# Mutating a minibinder against a tetratricopeptide repeat protein

The target is a tetratricopeptide repeat protein from Enterobacteriaceae.

Target sequence: CWTKGTRSVMLDTAVKDCTRAIELSEDTSGPLDSRAMVWFRLGRFEDALADLDAVLAAEPGQAASRFLRAVVLQQLRRDAEAASELKIARRITPSV

Starting minibinder sequence: QSLPEQMDILLPGFGWLYLKWDSGKYSVKELKRIAERKIKEMENPHYIRGLKSMLKIIIADDNN

Structure prediction before any mutation:
């Protein structure tokens, strides 16, 4: 589902593939994060946000999902909430 | 690579400006100048959108 999500012509198929992966998986965080990216590329920001909320409810420390959530929140003009998300993600910055 | 560097690949422009903001090296005024200059240099609308998105977040954080 991830590979198809990088090509705009395959975005509808990518949504179906990610939805199927969610249905089949015990751990849905990966497929949900991928579907959120596909929703974002389609301009479906509320749909992306719902998937990211589900990821972050299960894995609050998933920095990549918080980063994408901040982007989605900004597109919805919720800029202060986006800033809060990035401050949380900053805390999770990889060590060198 | 750091997570912000990986996210610049996935979210072009957004990650690039985020790294500058996160570094602590730049004031909000400097970040605005940097972002506006980069927007003028770029032809890729996805990169420009990412720069504008991150800039709006920086400004909103500064106002709070």
């Amino acid at each position: 589902c991830w590979t198809k999500g990088t090509r705009s012509v395959m975005l509808d198929t990518a949504v179906k593939d990610c939805t199927r992966a969610i249905e089949l998986s015990e751990d849905t965080s990966g497929p949900l994060d991928s579907r959120a990216m596909v929703w974002f590329r389609l301009g479906r920001f509320e749909d992306a946000l719902a998937d990211l909320d589900a990821v972050l409810a299960a894995e609050p420390g998933q920095a990549a999902s918080r980063f994408l959530r901040a982007v989605v929140l900004q597109q919805l003009r919720r800029d202060a909430e986006a800033a809060s998300e990035l401050k949380i993600a900053r805390r999770i910055t990889p060590s060198v | 690579q750091s997570l912000p560097e990986q996210m610049d690949i996935l979210l072009p422009g957004f990650g690039w400006l985020y790294l500058k903001w996160d570094s602590g090296k730049y004031s909000v005024k400097e970040l605005k100048r940097i972002a506006e200059r980069k927007i003028k240099e770029m032809e890729n609308p996805h990169y420009i959108r990412g720069l504008k998105s991150m800039l709006k977040i920086i400004i909103a954080d500064d106002n709070n």

All structures and outcomes here are computed predictions, with no experiment to confirm them.

Trial 1. As a result of S53H, much of the predicted affinity toward the target is lost. In the starting design, which is the first template, binder S53 on helix 3 lies against target Q74 and hydrogen bonds to it. With histidine there, the binder cannot be placed reliably on the target. A likely reading is that the site has room for a small hydroxyl but not for a ring. Serine stays.

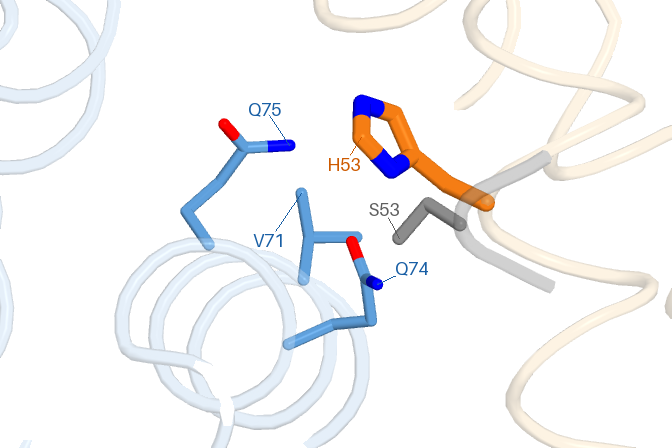
S53H with target V71, Q74 and Q75, showing the old side chain in gray, the new one in orange and the target's residues in blue. Each close-up shows one of several predicted models, with close polar atoms joined by dashes; the discussion ignores those that don't recur across predictions.

Trial 2. The W21Y variant is set against the template, and its predicted binding is inferior. Binder W21 on helix 1 rests on target L86 and R90. Tyrosine keeps the R90 contact and adds a hydrogen bond to it, but no longer reaches L86. Binder F14 also leaves target L86, and binder D22 and D61 lose some packing. The new bond apparently cannot replace the broad nonpolar face of tryptophan, so W21 is kept.

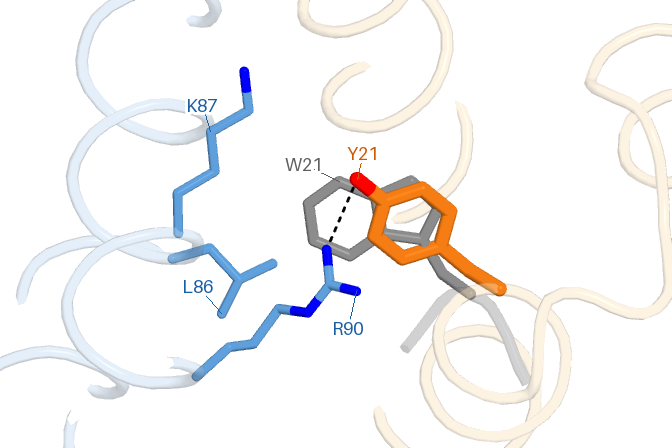
W21Y beside target L86, K87 and R90.

Trial 3. For the mutation Y18V, the prediction is weakened binding relative to the template. The ring of binder Y18 on helix 1 spans target F67 and L86, whereas the shorter valine meets only F67. Binder L3 gains a contact with target F67, but this seems not to make up for the lost reach. The mutation is dropped.

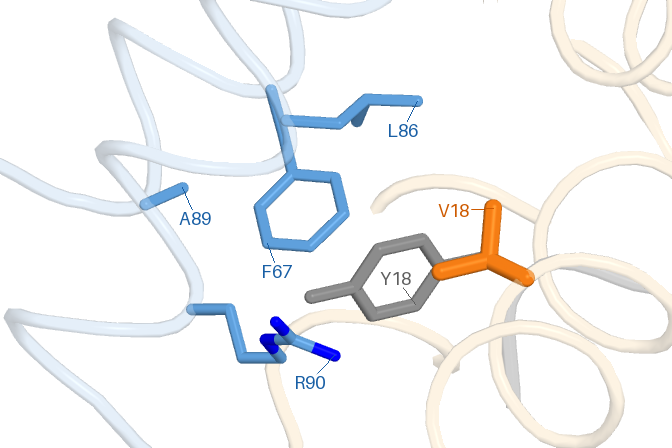
Y18V with target F67, L86, A89 and R90.

Trial 4. Under I57V, predicted affinity for the target goes up. Binder I57 on helix 3 touches target Q74, A82, A83 and L86; valine, one carbon smaller, keeps all but L86. Helix 1 adjusts too: binder L3 trades target A63 for F67 and T93, and binder M7 gains target V71, while binder L11 and F14 lose target F40 and F67, respectively. The compact side chain may let the helices settle more comfortably. The I57V variant becomes the template.

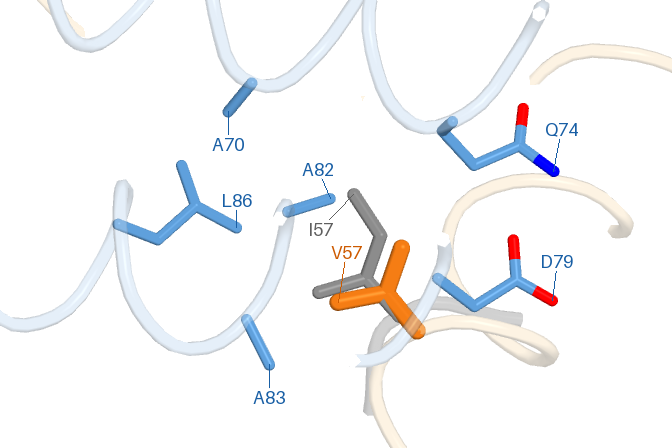
I57V among target A70, Q74, D79, A82, A83 and L86.

Trial 5. As a result of L19K, modelled affinity is lost. Neither leucine nor lysine at this helix 1 position holds a lasting contact with the target, so direct contacts do not explain the result. Elsewhere, binder F14 gains packing while binder L3 and M7 lose some, which could mean that the added charge alters how the helix sits. L19 is retained.

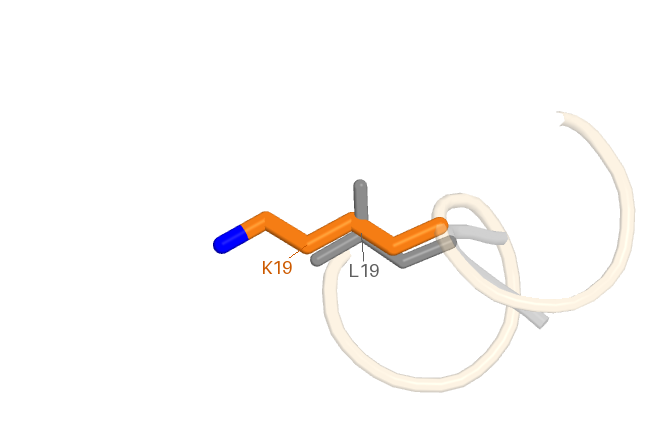
L19K on the binder, with no target residue near enough to be drawn.

Trial 6. Set against the template, the K56S variant is predicted to bind less well. Binder K56 on helix 3 only grazes target Q74 and D79, and serine forms a hydrogen bond to D79, while several helix 1 contacts are exchanged for others. Losing a positive charge near the acidic D79 may cost more than the bond returns. Lysine stays.

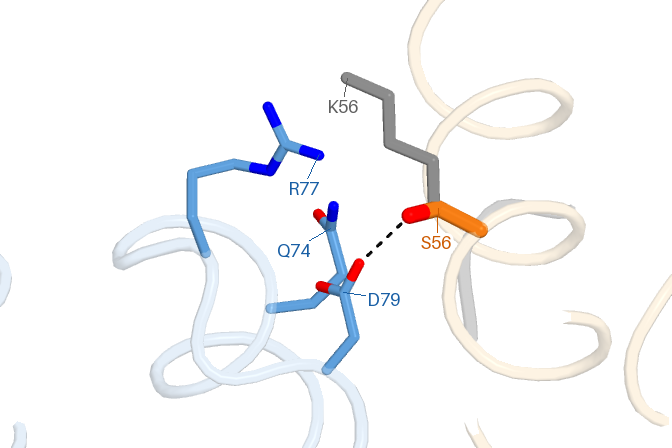
K56S near target Q74, R77 and D79.

Trial 7. For V57L, the computed call is greatly weakened binding. Binder V57 sits against target Q74, A82 and A83. Leucine keeps Q74 but leaves both alanines for target V71 and L86, and the binder moves on the target, with its M7 losing those same two residues. Leucine branches farther from the backbone than valine, a shape that probably fits this spot poorly. The template keeps V57.

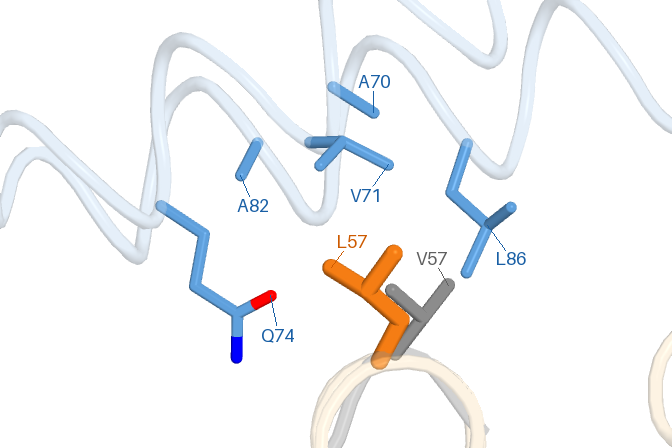
V57L with target A70, V71, Q74, A82 and L86, the old binder overlaid on the new pose.

Trial 8. Under L10M, computed affinity goes up. Binder L10 on helix 1 contacts target M37, F40, L68 and V71. Methionine keeps F40 and V71, releases the other two and reaches target Q75. The binder also changes its seating: its L3 and M7 leave target F67, its L3 meets target L42, and its P4 settles on target L11 and R41. The flexible, unbranched methionine may permit this arrangement, so the gain need not come from its own contacts. L10M joins I57V in the template.

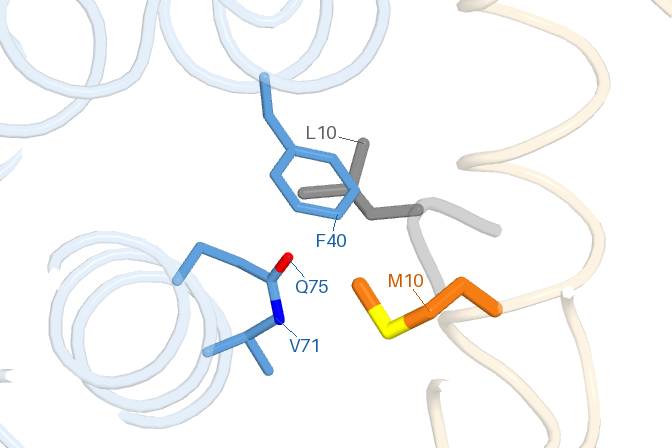
L10M with target F40, V71 and Q75, the old binder overlaid on the new pose.

Trial 9. N64W results in a loss of predicted affinity. Binder N64, in the loop that ends the chain, brushes target A80, while tryptophan finds no stable partner on the target. A large nonpolar ring presumably offers little without a surface to cover, though the contacts say little about why it does harm. The mutation is discarded.

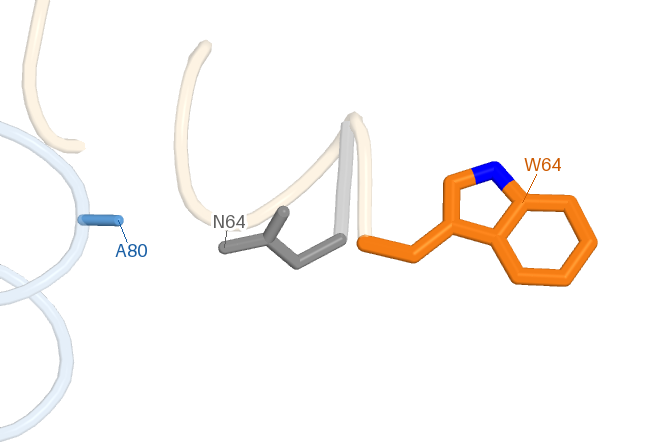
N64W near target A80.

Trial 10. The P4L variant is compared with the template, and its modelled binding is far inferior. Binder P4, early in helix 1, nestles against target S8, L11 and R41, and leucine holds none of them. The binder shifts, its L3 and M7 leaving the region of target F40, R41 and L42 and returning to F67. The compact, rigid proline ring appears to support the seating that came with L10M, and it is kept.

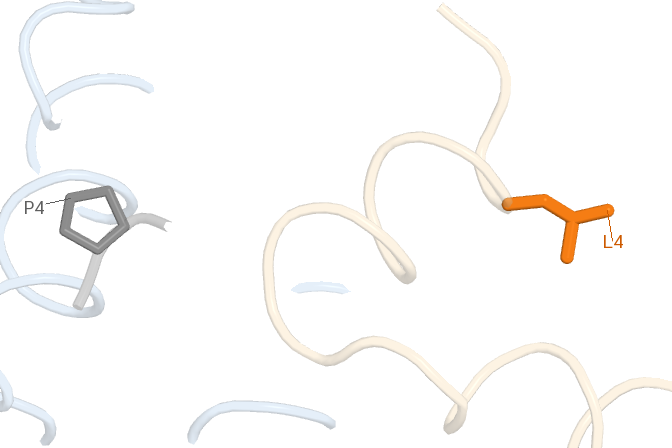
P4L with the old binder overlaid on the new pose and no target residue near enough to be drawn.

Trial 11. For G15T, the prediction is improved binding relative to the template. Binder G15 on helix 1 has no side chain and hardly reaches target F67, whereas threonine lies against the ring. Binder M10 and L11 both lose target F40, but filling the space beside F67 seems to outweigh that. Replacing a flexible glycine may also steady the helix. G15T is carried forward with L10M/I57V.

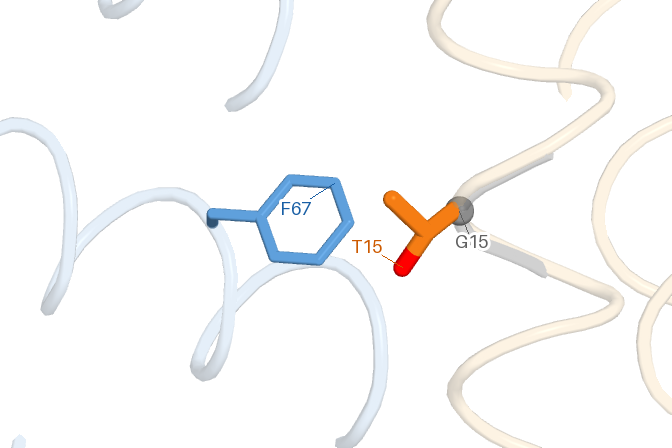
G15T beside target F67.

Trial 12. Under V57L, now made in the L10M/G15T/I57V template, predicted affinity goes down sharply. Leucine keeps target Q74 and A82 and adds D79 and L86, but loses A83. On helix 1, binder L3, D8 and M10 lose packing with target L42, R41 and V71, respectively, although binder W21 gains packing and a backbone hydrogen bond with target R90. In both templates, then, leucine seems to disturb the wider fit. V57 remains.

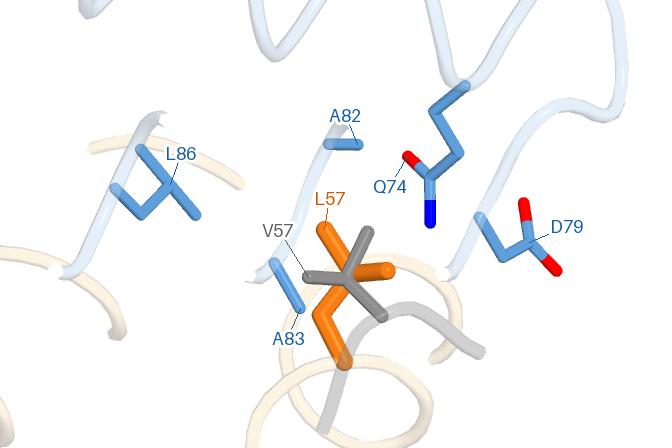
V57L among target Q74, D79, A82, A83 and L86.

Trial 13. As a result of M7V, a large part of the computed affinity is lost. Binder M7 on helix 1 extends to target F40, R41 and F45, where its long, sulfur-containing side chain suits the two aromatic rings. Valine touches only target F67. Binder D8 also loses its packing against target R41, and binder S53 its hydrogen bond to target Q75. Valine is probably too short to anchor this end of the helix, and M7 stays.

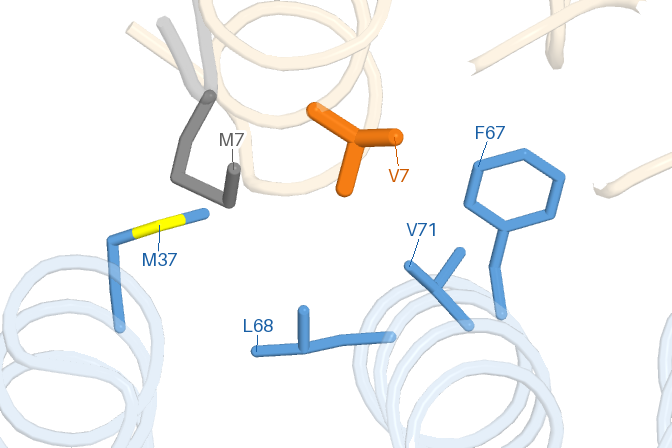
M7V with target M37, F67, L68 and V71, the old binder overlaid on the new pose.

Trial 14. Set against the template, S53Y is far inferior in predicted binding. Binder S53 by now hydrogen bonds to both target Q74 and Q75. Tyrosine, like histidine earlier, yields no trustworthy bound arrangement, so there are no new contacts to inspect. Since tyrosine also has a hydroxyl, bulk is the more plausible problem. Serine is kept.

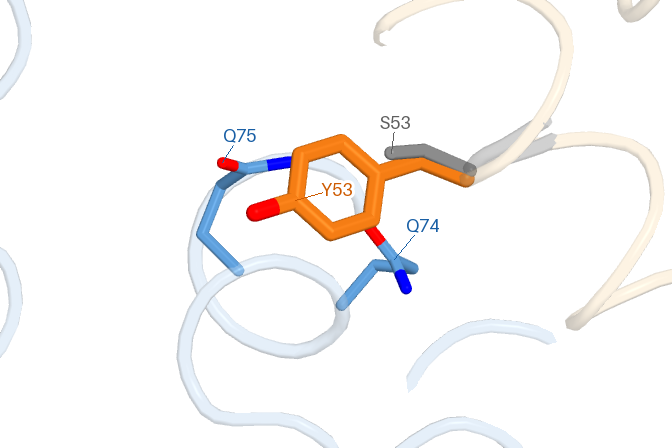
S53Y with target Q74 and Q75, the variant overlaid on the earlier design's pose.

Trial 15. For D22S, the computed call is roughly unchanged binding. Binder D22 on helix 1 lies against target R90 and forms a salt bridge with it. Serine keeps the contact without the charge pairing, and binder W21 gains packing on target R90. Either the bridge contributes little, as is common on protein surfaces, or the new packing offsets its loss. With no clear gain, the template keeps D22.

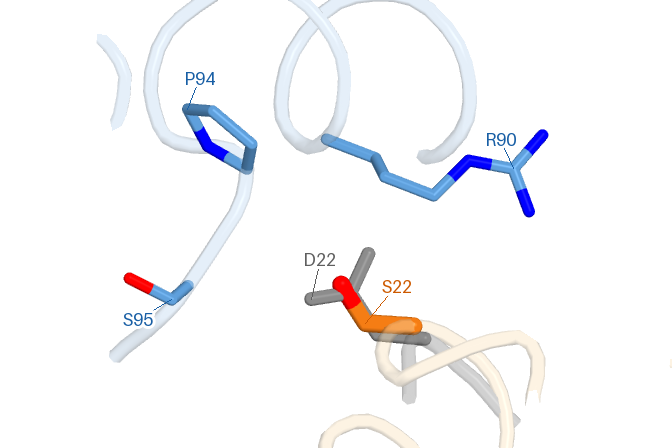
D22S near target R90, P94 and S95.

Trial 16. Under R49M, expected affinity goes down. Binder R49 on helix 3 hydrogen bonds to target Q75. Methionine is also long but cannot donate such a bond, and it makes no persistent target contact. Binder L11 regains target F40, apparently too little to replace the polar link. R49 is retained.

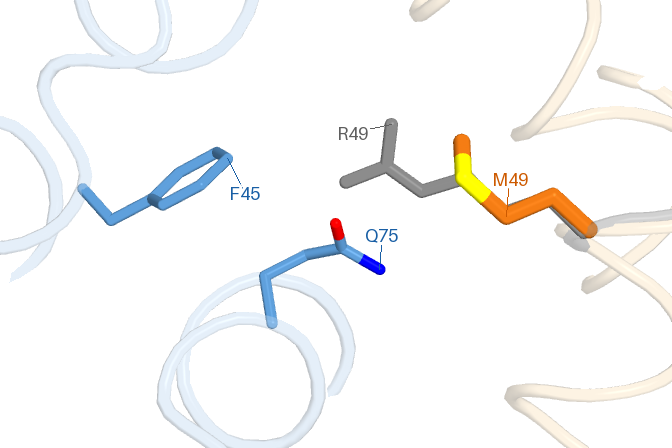
R49M with target F45 and Q75.

The best design overall is L10M/G15T/I57V. It is predicted to bind far better than the starting design, and its interface is modelled with confidence.

Final sequence: QSLPEQMDIMLPGFTWLYLKWDSGKYSVKELKRIAERKIKEMENPHYIRGLKSMLKVIIADDNN

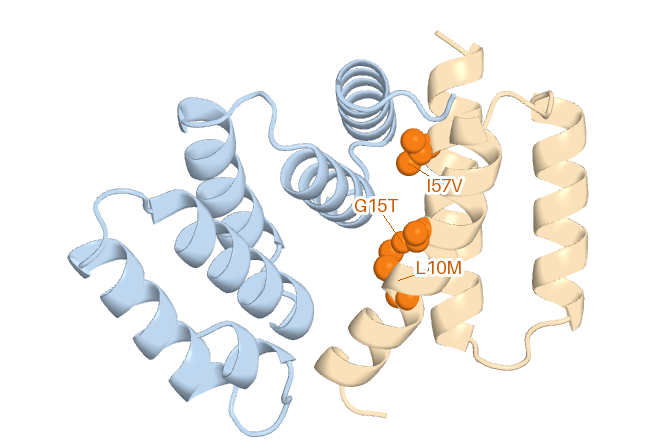
The whole final complex, with the target in pale blue, the binder in pale orange and the side chains changed by L10M/G15T/I57V as orange spheres.

Against this target, the predictions favor a largely nonpolar face along binder helix 1. Near its start, they favor proline at position 4 against target S8, L11 and R41, a long methionine at 7 against target F40, R41 and F45, and another methionine at 10 against target V71 and Q75. Farther along, binder T15 meets target F67, while the aromatic binder residues F14, Y18 and W21 together cover target F67 and L86. On helix 3, the preference is for a hydrogen bond donor at 49 facing target Q75, a small serine at 53 facing target Q74 and Q75, and a compact valine at 57 beside target A82 and A83. The salt bridge from binder D22 appears dispensable.

The predictions disfavor rings at binder position 53, leucine at 4 or 57, and valine at 7 most strongly. They also weigh against smaller side chains at 18 and 21, lysine at 19, methionine at 49, serine at 56 and tryptophan at 64. At 21 and 56, a new hydrogen bond comes with weaker predicted binding, so each added contact has to be weighed against what the old side chain supplies.